Substitutions in a Minibinder Against a Planococcus citri Phosphatase

The surface covered by the binder was a patchwork of loops and short helices, with hydrophobic side chains set among polar and charged ones. It belonged to magnesium-dependent phosphatase 1-like isoform X1 from Planococcus citri. The binder was a 63-residue chain with two helices joined by a loop.

Target sequence: MSYNEKLIVFDLDYTLWPLHVDECATPFSTNQQNRAVMDNFGRVCYLYSDTLKILSFLKKKNYTIAIASRAENICGSYQLLQLFGIADYFRYKEIYPGSKVQHFTVLRAKSNVDYKDIIFFDNDGRNIRDVQKLGVNCVLLTEEISFKFILSILNPKKKK

Starting binder: MTKEEFIQFLSFAEKSFRMNLRLLAEQAGHFSEEDLIKQAKKLYKGFERRVRAIKKRYREENQ

The predicted pose of the binder on its target:
Amino acid sequence: MSYNEKLIVFDLDYTLWPLHVDECATPFSTNQQNRAVMDNFGRVCYLYSDTLKILSFLKKKNYTIAIASRAENICGSYQLLQLFGIADYFRYKEIYPGSKVQHFTVLRAKSNVDYKDIIFFDNDGRNIRDVQKLGVNCVLLTEEISFKFILSILNPKKKK
Amino acid sequence: MTKEEFIQFLSFAEKSFRMNLRLLAEQAGHFSEEDLIKQAKKLYKGFERRVRAIKKRYREENQ
């Protein structure tokens, strides 16, 4: 099976899950009876409905997947990834505050994937504007991420 | 929230801040010293926000 040379990069907050990690009380935990993930104030955290399906599909198709997140609560972000059971999907996890230009500079260096072969999904237009200047294929999310939408972006027939 | 819980939540916020600084330093091989300082200042501001949220919750639950 051929290796895909593209790198697929996701933002976290309001891209893969409907929350801001920096507004949660940490540490996070799992309710033992129903396995719900909660912050330390007892507020329930969950992934968007299609997040798992999308990551599983990309992994099955041998895409390399990474995170570019501006979260200030770096350890909280790692903990959520682990508690949701999605941490191992991501080959690279660039999680720290600041402009995502830095995140993508590091991702290019670590992955050796040219910017033109990177696809980036983010719900924040500021990040899209900054990162597209590098030559990254940026996709602004205006709605909750869905499997159908991801397929439409990755399907060469739709790119015409 | 009890006073004991309030103190515990403050302790969690402080420990999280220290861990986040360590993780930043470990990941920042491509950062200039100037950029690392800017990032650390953002982590500190995040810590301040979390402390304010804890204080607000304590006040609201005890009034």
């Amino acid at each position: 099976m051929s290796y895909n040379e593209k790198l697929i990069v996701f933002d976290l907050d309001y891209t893969l899950w409907p929350l801001h990690v920096d507004e949660c009380a940490t540490p996070f935990s799992t309710n033992q009876q129903n396995r719900a993930v909660m912050d330390n104030f007892g507020r329930v955290c969950y992934l968007y409905s299609d997040t798992l399906k999308i990551l599983s599909f990309l992994k099955k198709k041998n895409y390399t997947i990474a995170i570019a997140s501006r979260a200030e609560n770096i350890c909280g972000s790692y903990q959520l990834l682990q508690l949701f059971g999605i941490a191992d999907y991501f080959r690279y996890k660039e999680i720290y505050p600041g402009s995502k230009v830095q995140h993508f500079t590091v991702l290019r260096a670590k992955s050796n994937v040219d910017y033109k072969d990177i696809i980036f999904f983010d719900n924040d237009g500021r990040n899209i504007r900054d990162v597209q200047k590098l030559g990254v294929n940026c996709v602004l999310l205006t709605e909750e991420i869905s499997f159908k939408f991801i397929l439409s972006i990755l399907n060469p027939k739709k790119k015409k | 929230m009890t006073k004991e819980e309030f103190i515990q939540f403050l302790s969690f916020a402080e420990k999280s801040f220290r861990m986040n600084l360590r993780l930043l330093a470990e990941q920042a091989g491509h950062f200039s010293e100037e950029d690392l300082i800017k990032q650390a200042k953002k982590l500190y501001k995040g810590f301040e926000r979390r402390v304010r949220a804890i204080k607000k919750r304590y006040r609201e639950e005890n009034q």

All structures and outcomes were computed, not measured, with each effect judged by comparing predicted interfaces. Every candidate was built on the incumbent, the best design so far, and compared with it.

1. The first candidate changed binder phenylalanine 12 to tyrosine and glutamine 27 to aspartate, both in the first helix. Phe12 had rested on target Pro27 and Asn40, while Gln27 had grazed target Tyr96. Predicted affinity decreased, and neither was kept. The binder took a different pose, with Tyr12 against target Tyr14 and hydrogen-bonded to Asn123, and Asp27 forming a salt bridge with target Arg129. These new polar contacts apparently did not compensate for the original arrangement.

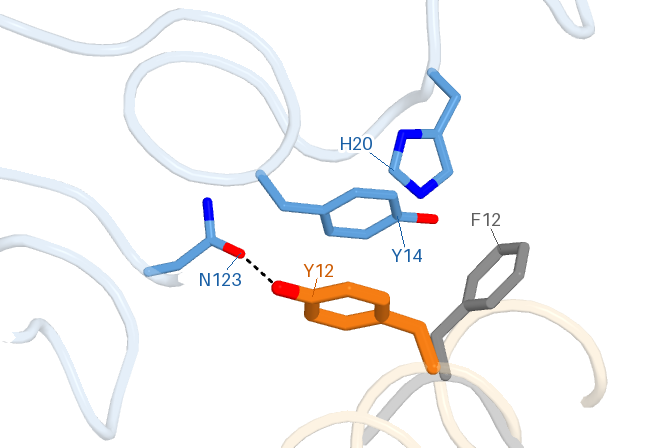
Phenylalanine 12 to tyrosine, with the earlier binder superimposed, showing the old side chain in gray, the new in orange, and target Tyr14, His20 and Asn123 in blue. Only one of the repeated predictions is pictured each time, with dashes for its possible hydrogen bonds; only those that persist from model to model count as bonds in the text.

2. Binder leucine 23 to tryptophan enlarged a first-helix residue that had nestled against target Ile74, Cys75 and Tyr78. The candidate came out far behind in the prediction and was dropped. No reliable binding mode emerged, suggesting that this hydrophobic patch could not accommodate the bulky indole.

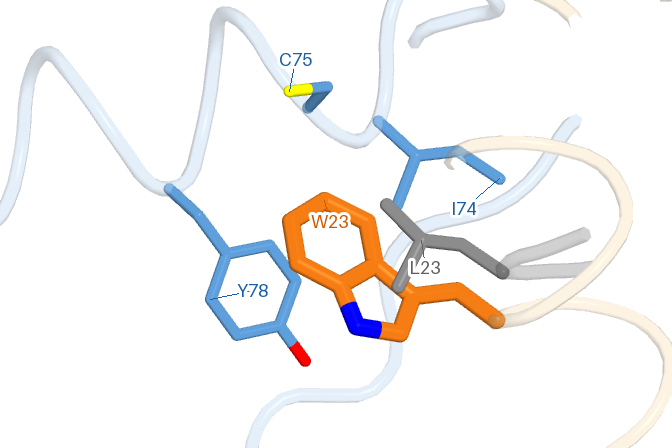
Leucine 23 to tryptophan, with target Ile74, Cys75 and Tyr78.

3. Binder lysine 45 to arginine altered a second-helix position with no lasting target contact. Predicted affinity was essentially unchanged, and the incumbent stood. Arginine likewise found no steady partner, and the loss of a hydrogen bond from binder Asn20 to the target Glu72 backbone had no evident cost.

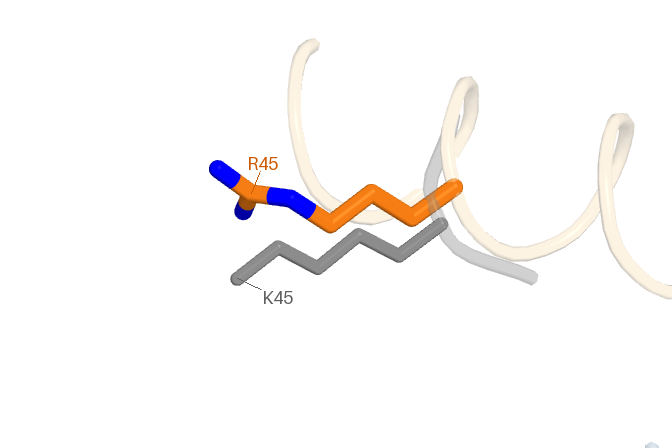
Lysine 45 to arginine, with no target residue close enough to draw.

4. Binder phenylalanine 9 to leucine replaced a first-helix ring that had lain against target Asn40 and Phe41. The candidate was inferior by the score and was set aside. Leucine reached the same residues, but a broad aromatic face probably covered them better.

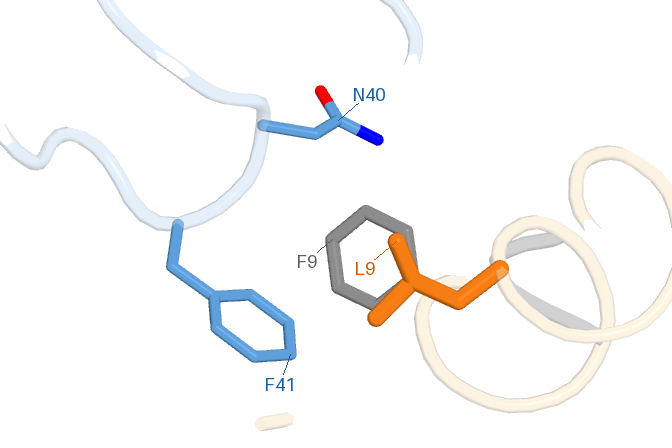
Phenylalanine 9 to leucine, with target Asn40 and Phe41.

5. Binder phenylalanine 31 to tyrosine added a hydroxyl to a loop residue that had contacted target Tyr96 and Gln102. Predicted affinity fell sharply, so phenylalanine stayed. The variant could not be placed with confidence. Perhaps the ring tip had too little room, or the hydroxyl would have been buried without a partner.

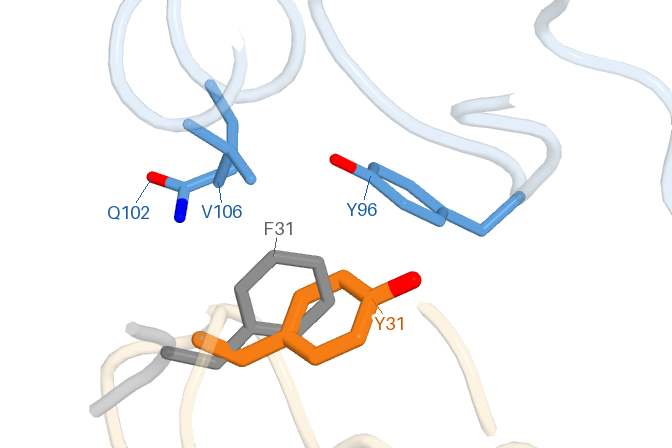
Phenylalanine 31 to tyrosine, laid onto the earlier design's pose, with target Tyr96, Gln102 and Val106.

6. Binder histidine 30 to tyrosine changed the end of the first helix. His30 had touched target Val106 and hydrogen-bonded through its backbone to Gln102. Predicted affinity increased, and this candidate became the incumbent. Tyr30 kept both interactions and also reached target Ala109 and Lys110, although binder Asn20 lost its bond to the target Glu72 backbone. The larger ring probably covered more of the nonpolar surface of this target helix.

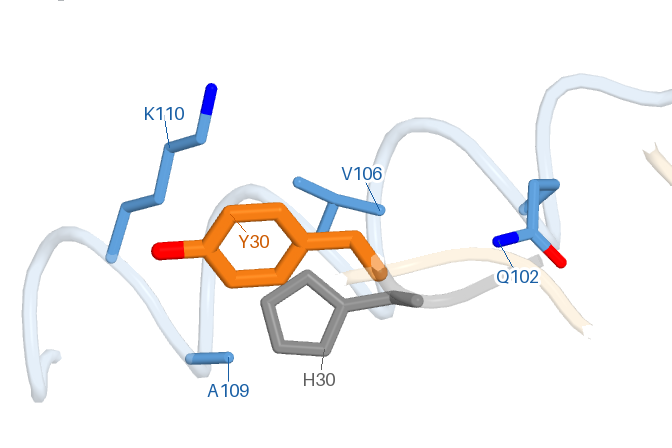
Histidine 30 to tyrosine, with target Gln102, Val106, Ala109 and Lys110.

7. Binder glutamine 27 to phenylalanine replaced a residue that now leaned on target Tyr96 and hydrogen-bonded to Lys110. The substitution was expected to hurt greatly and was rejected. The prediction gave no dependable pose, plausibly because a rigid ring needed more room and could not replace the amide's hydrogen bonding.

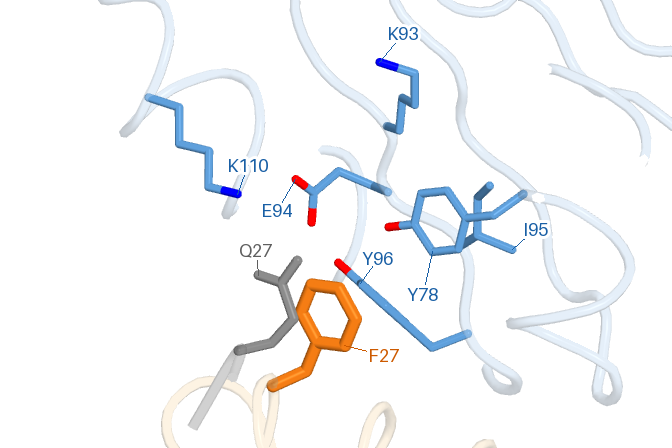
Glutamine 27 to phenylalanine, with target residues including Glu94, Tyr96 and Lys110.

8. Binder phenylalanine 31 to tyrosine was next tested beside Tyr30, with Phe31 still contacting target Tyr96 and Gln102. Predicted affinity was far lower, and the incumbent remained. Again the binder's placement was uncertain, suggesting that the hydroxyl was poorly tolerated with either neighbor.

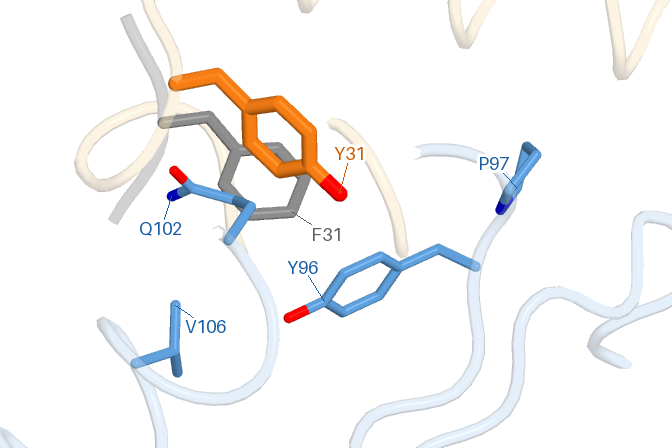
Phenylalanine 31 to tyrosine, with target Tyr96, Pro97, Gln102 and Val106.

9. Binder leucine 23 to methionine put an unbranched chain where leucine had met target Ile74, Cys75 and Tyr78. This candidate came out behind in the prediction and was discarded. Methionine touched the same residues, but may have fitted less snugly or paid more to immobilize its flexible chain. Taken with tryptophan, this suggested that shape mattered alongside hydrophobicity.

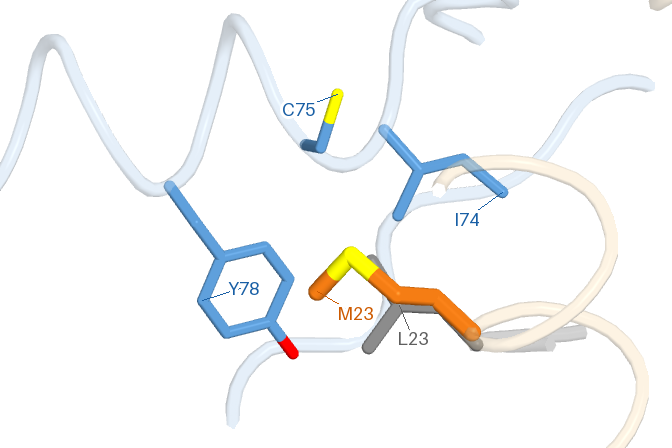
Leucine 23 to methionine, with target Ile74, Cys75 and Tyr78.

10. Binder arginine 50 to glutamine shortened and neutralized a second-helix residue that had lain against target Asn73. The candidate was superior by the score and became the incumbent. Gln50 only brushed target Cys24, Thr26 and Asn73. Binder Asp35 gained a hydrogen bond to target Gln102, while bonds from binder Asn20 to target Asn73 and from the binder Tyr30 backbone to target Gln102 disappeared. The contacts did not clearly explain the gain, though a smaller polar residue may have fitted more easily.

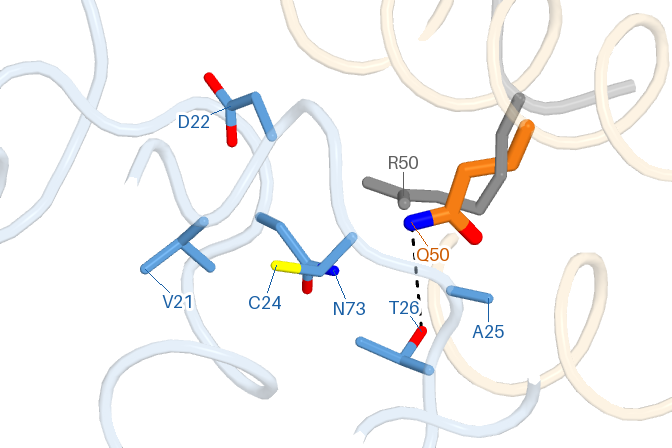
Arginine 50 to glutamine, with target residues including Cys24, Thr26 and Asn73.

11. This candidate combined binder tyrosine 30 to glutamate with alanine 53 to serine. Tyr30 had covered target Val106 and Lys110, and Ala53, in the second helix, had grazed target Phe41. Predicted affinity decreased steeply, and both were dropped. Glu30 touched Val106 and bonded through its backbone to Gln102 but missed Lys110, while Ser53 still only skimmed Phe41. Binder Asn20 regained its bond to target Asn73, but binder Gln27, Phe31 and Asp35 lost contacts with the target helix. Loss of the ring was a plausible cause, although serine's share was not isolated.

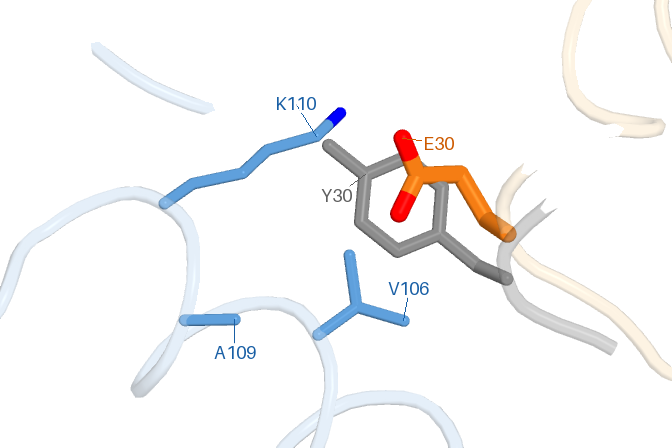
Tyrosine 30 to glutamate, with target Val106, Ala109 and Lys110.

12. Binder lysine 41 to glutamine and leucine 43 to valine were made together in the second helix. Lys41 had no persistent target contact, whereas Leu43 had touched target Glu72, Ile74 and Pro97. The pair came out ahead in the prediction and entered the incumbent. Gln41 stayed clear of the target, and Val43 retained only Pro97. Binder Ser16, Leu24 and Lys42 gained contacts with target Thr26, Ile74 and Glu72, respectively, while binder Gln39 lost its bond to the Pro97 backbone. The smaller valine may have let the helices settle closer, but neither substitution could be credited alone.

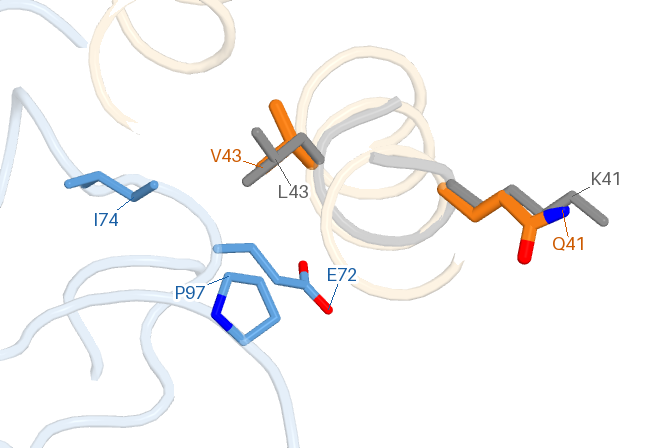
Leucine 43 to valine and lysine 41 to glutamine, with target Glu72, Ile74 and Pro97.

13. Binder phenylalanine 12 to arginine was paired with glutamine 50 to isoleucine. Phe12 had rested on target Pro27, and Gln50 by now hydrogen-bonded to the target backbone at Cys24 and Thr26. Predicted affinity was much lower, so neither was retained. Arg12 still touched Pro27, but Ile50 merely brushed target Asp22 and Cys24. Binder Ser16 left target Thr26, binder Phe31 traded target Val106 for Gln102, and binder Gln39 regained its bond to Pro97. Isoleucine's inability to bond with the loop probably contributed, as might the loss of the ring on proline.

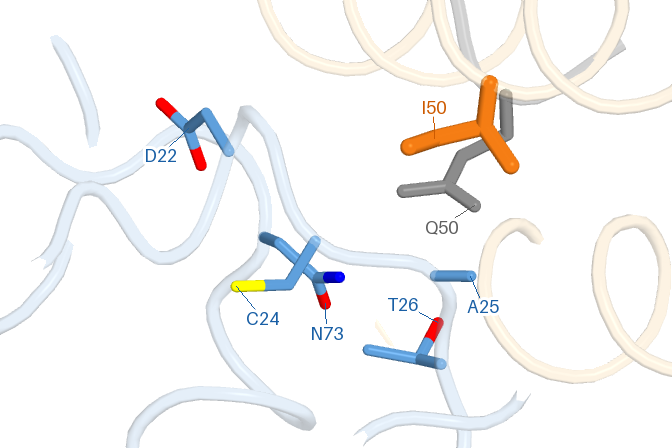
Glutamine 50 to isoleucine, with target residues including Asp22, Cys24 and Thr26.

14. Binder arginine 57 to lysine changed a second-helix residue that had lain against target Phe41 and hydrogen-bonded to its backbone. Predicted affinity held about level, and arginine stayed. Lysine kept the packing without the bond, suggesting that the bond added little.

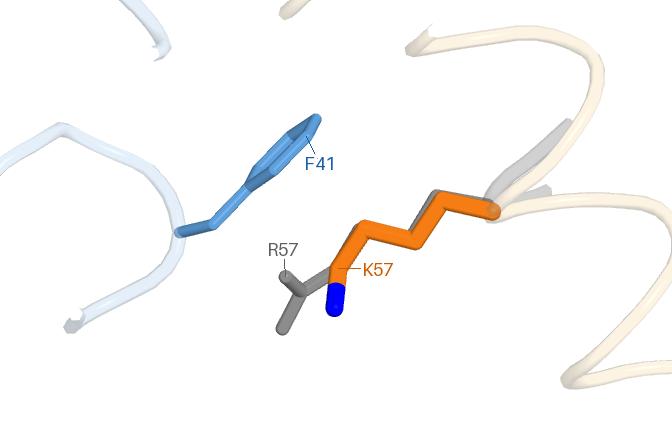
Arginine 57 to lysine, with target Phe41.

15. Binder lysine 42 to aspartate reversed the charge of a second-helix residue that had touched target Glu72 and Pro97. The candidate roughly tied by the score and was not adopted. Asp42 kept the Pro97 contact but sat near the like charge of Glu72. A new hydrogen bond from binder Gln39 to target Gln102 may have offset any repulsion.

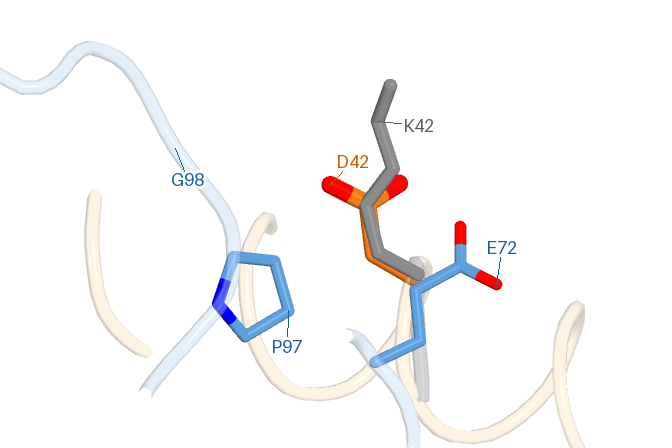
Lysine 42 to aspartate, with target Glu72, Pro97 and Gly98.

16. Binder glutamine 27 to phenylalanine was tested in the current incumbent, where the amide hydrogen-bonded to target Glu94. The candidate was far inferior by the score and was rejected. Phe27 met target Tyr96, but the pose shifted, separating binder Phe9, Ser16 and Leu24 from target Phe41, Thr26 and Ile74, respectively. Accommodating the ring apparently disturbed much of the first helix.

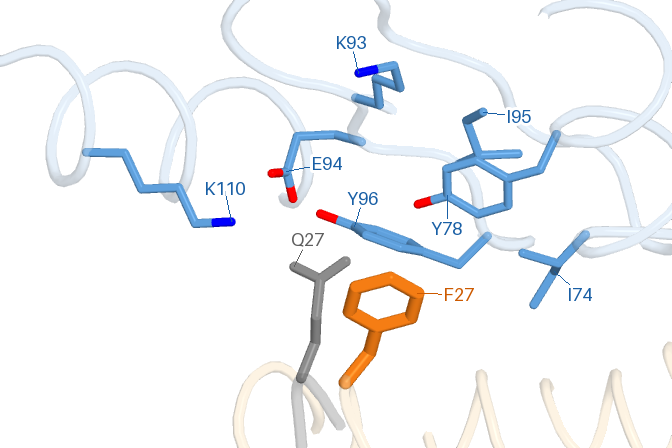
Glutamine 27 to phenylalanine, with target residues including Tyr78, Glu94, Tyr96 and Lys110.

17. Binder phenylalanine 9 to tyrosine added a hydroxyl to the ring lying on target Asn40 and Phe41. Predicted affinity hardly moved, and the incumbent was kept. Tyr9 made the same contacts. Given the result with leucine, this site seemed to favor a ring while tolerating a hydroxyl.

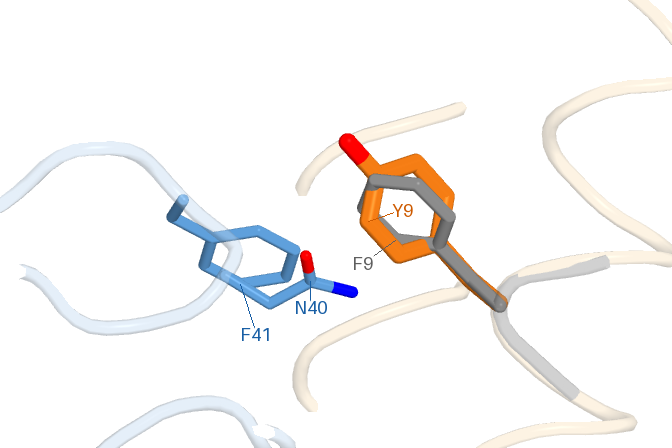
Phenylalanine 9 to tyrosine, with target Asn40 and Phe41.

The best design was candidate 12, carrying histidine 30 to tyrosine, lysine 41 to glutamine, leucine 43 to valine and arginine 50 to glutamine. Its interface was predicted with confidence, and its predicted affinity was far higher than the starting binder's.

Final binder: MTKEEFIQFLSFAEKSFRMNLRLLAEQAGYFSEEDLIKQAQKVYKGFERQVRAIKKRYREENQ

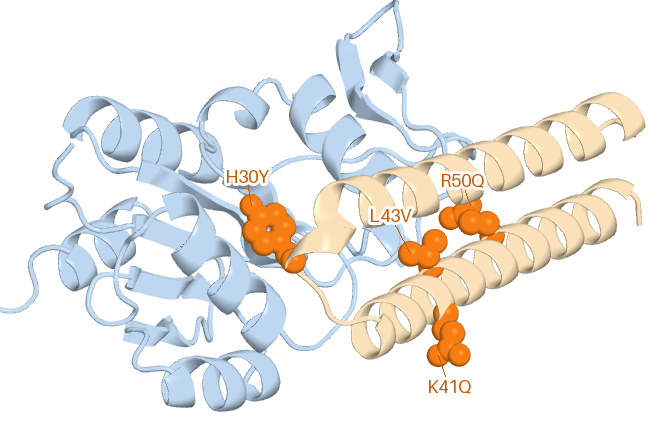
The final complex, with the target in pale blue, the binder in pale orange, and side chains that differ from the start as orange spheres.

The predictions favored closely fitted hydrophobic residues on the binder: leucine at 23 against target Ile74, Cys75 and Tyr78, phenylalanine at 31 against Tyr96 and Val106, tyrosine at 30 over Val106 and Lys110, and an aromatic ring at 9 on Asn40 and Phe41. Binder Phe12 and Val43 covered target Pro27 and Pro97, respectively, but were assessed only through paired substitutions.

Among polar residues, the predictions favored glutamine at binder position 27, near target Glu94, and at 50, beside the backbone of target Cys24 and Thr26. Binder Asn20 bonded to the backbone of target Ile74 and Cys75, binder Asp35 to target Gln102, and binder Arg49 to target Glu72, although none was varied. Binder positions 42, 45 and 57 tolerated the substitutions tried. The changes to avoid, by these predictions, were tryptophan or methionine at 23, phenylalanine at 27, tyrosine at 31 and leucine at 9, with more tentative evidence against glutamate at 30 and isoleucine at 50.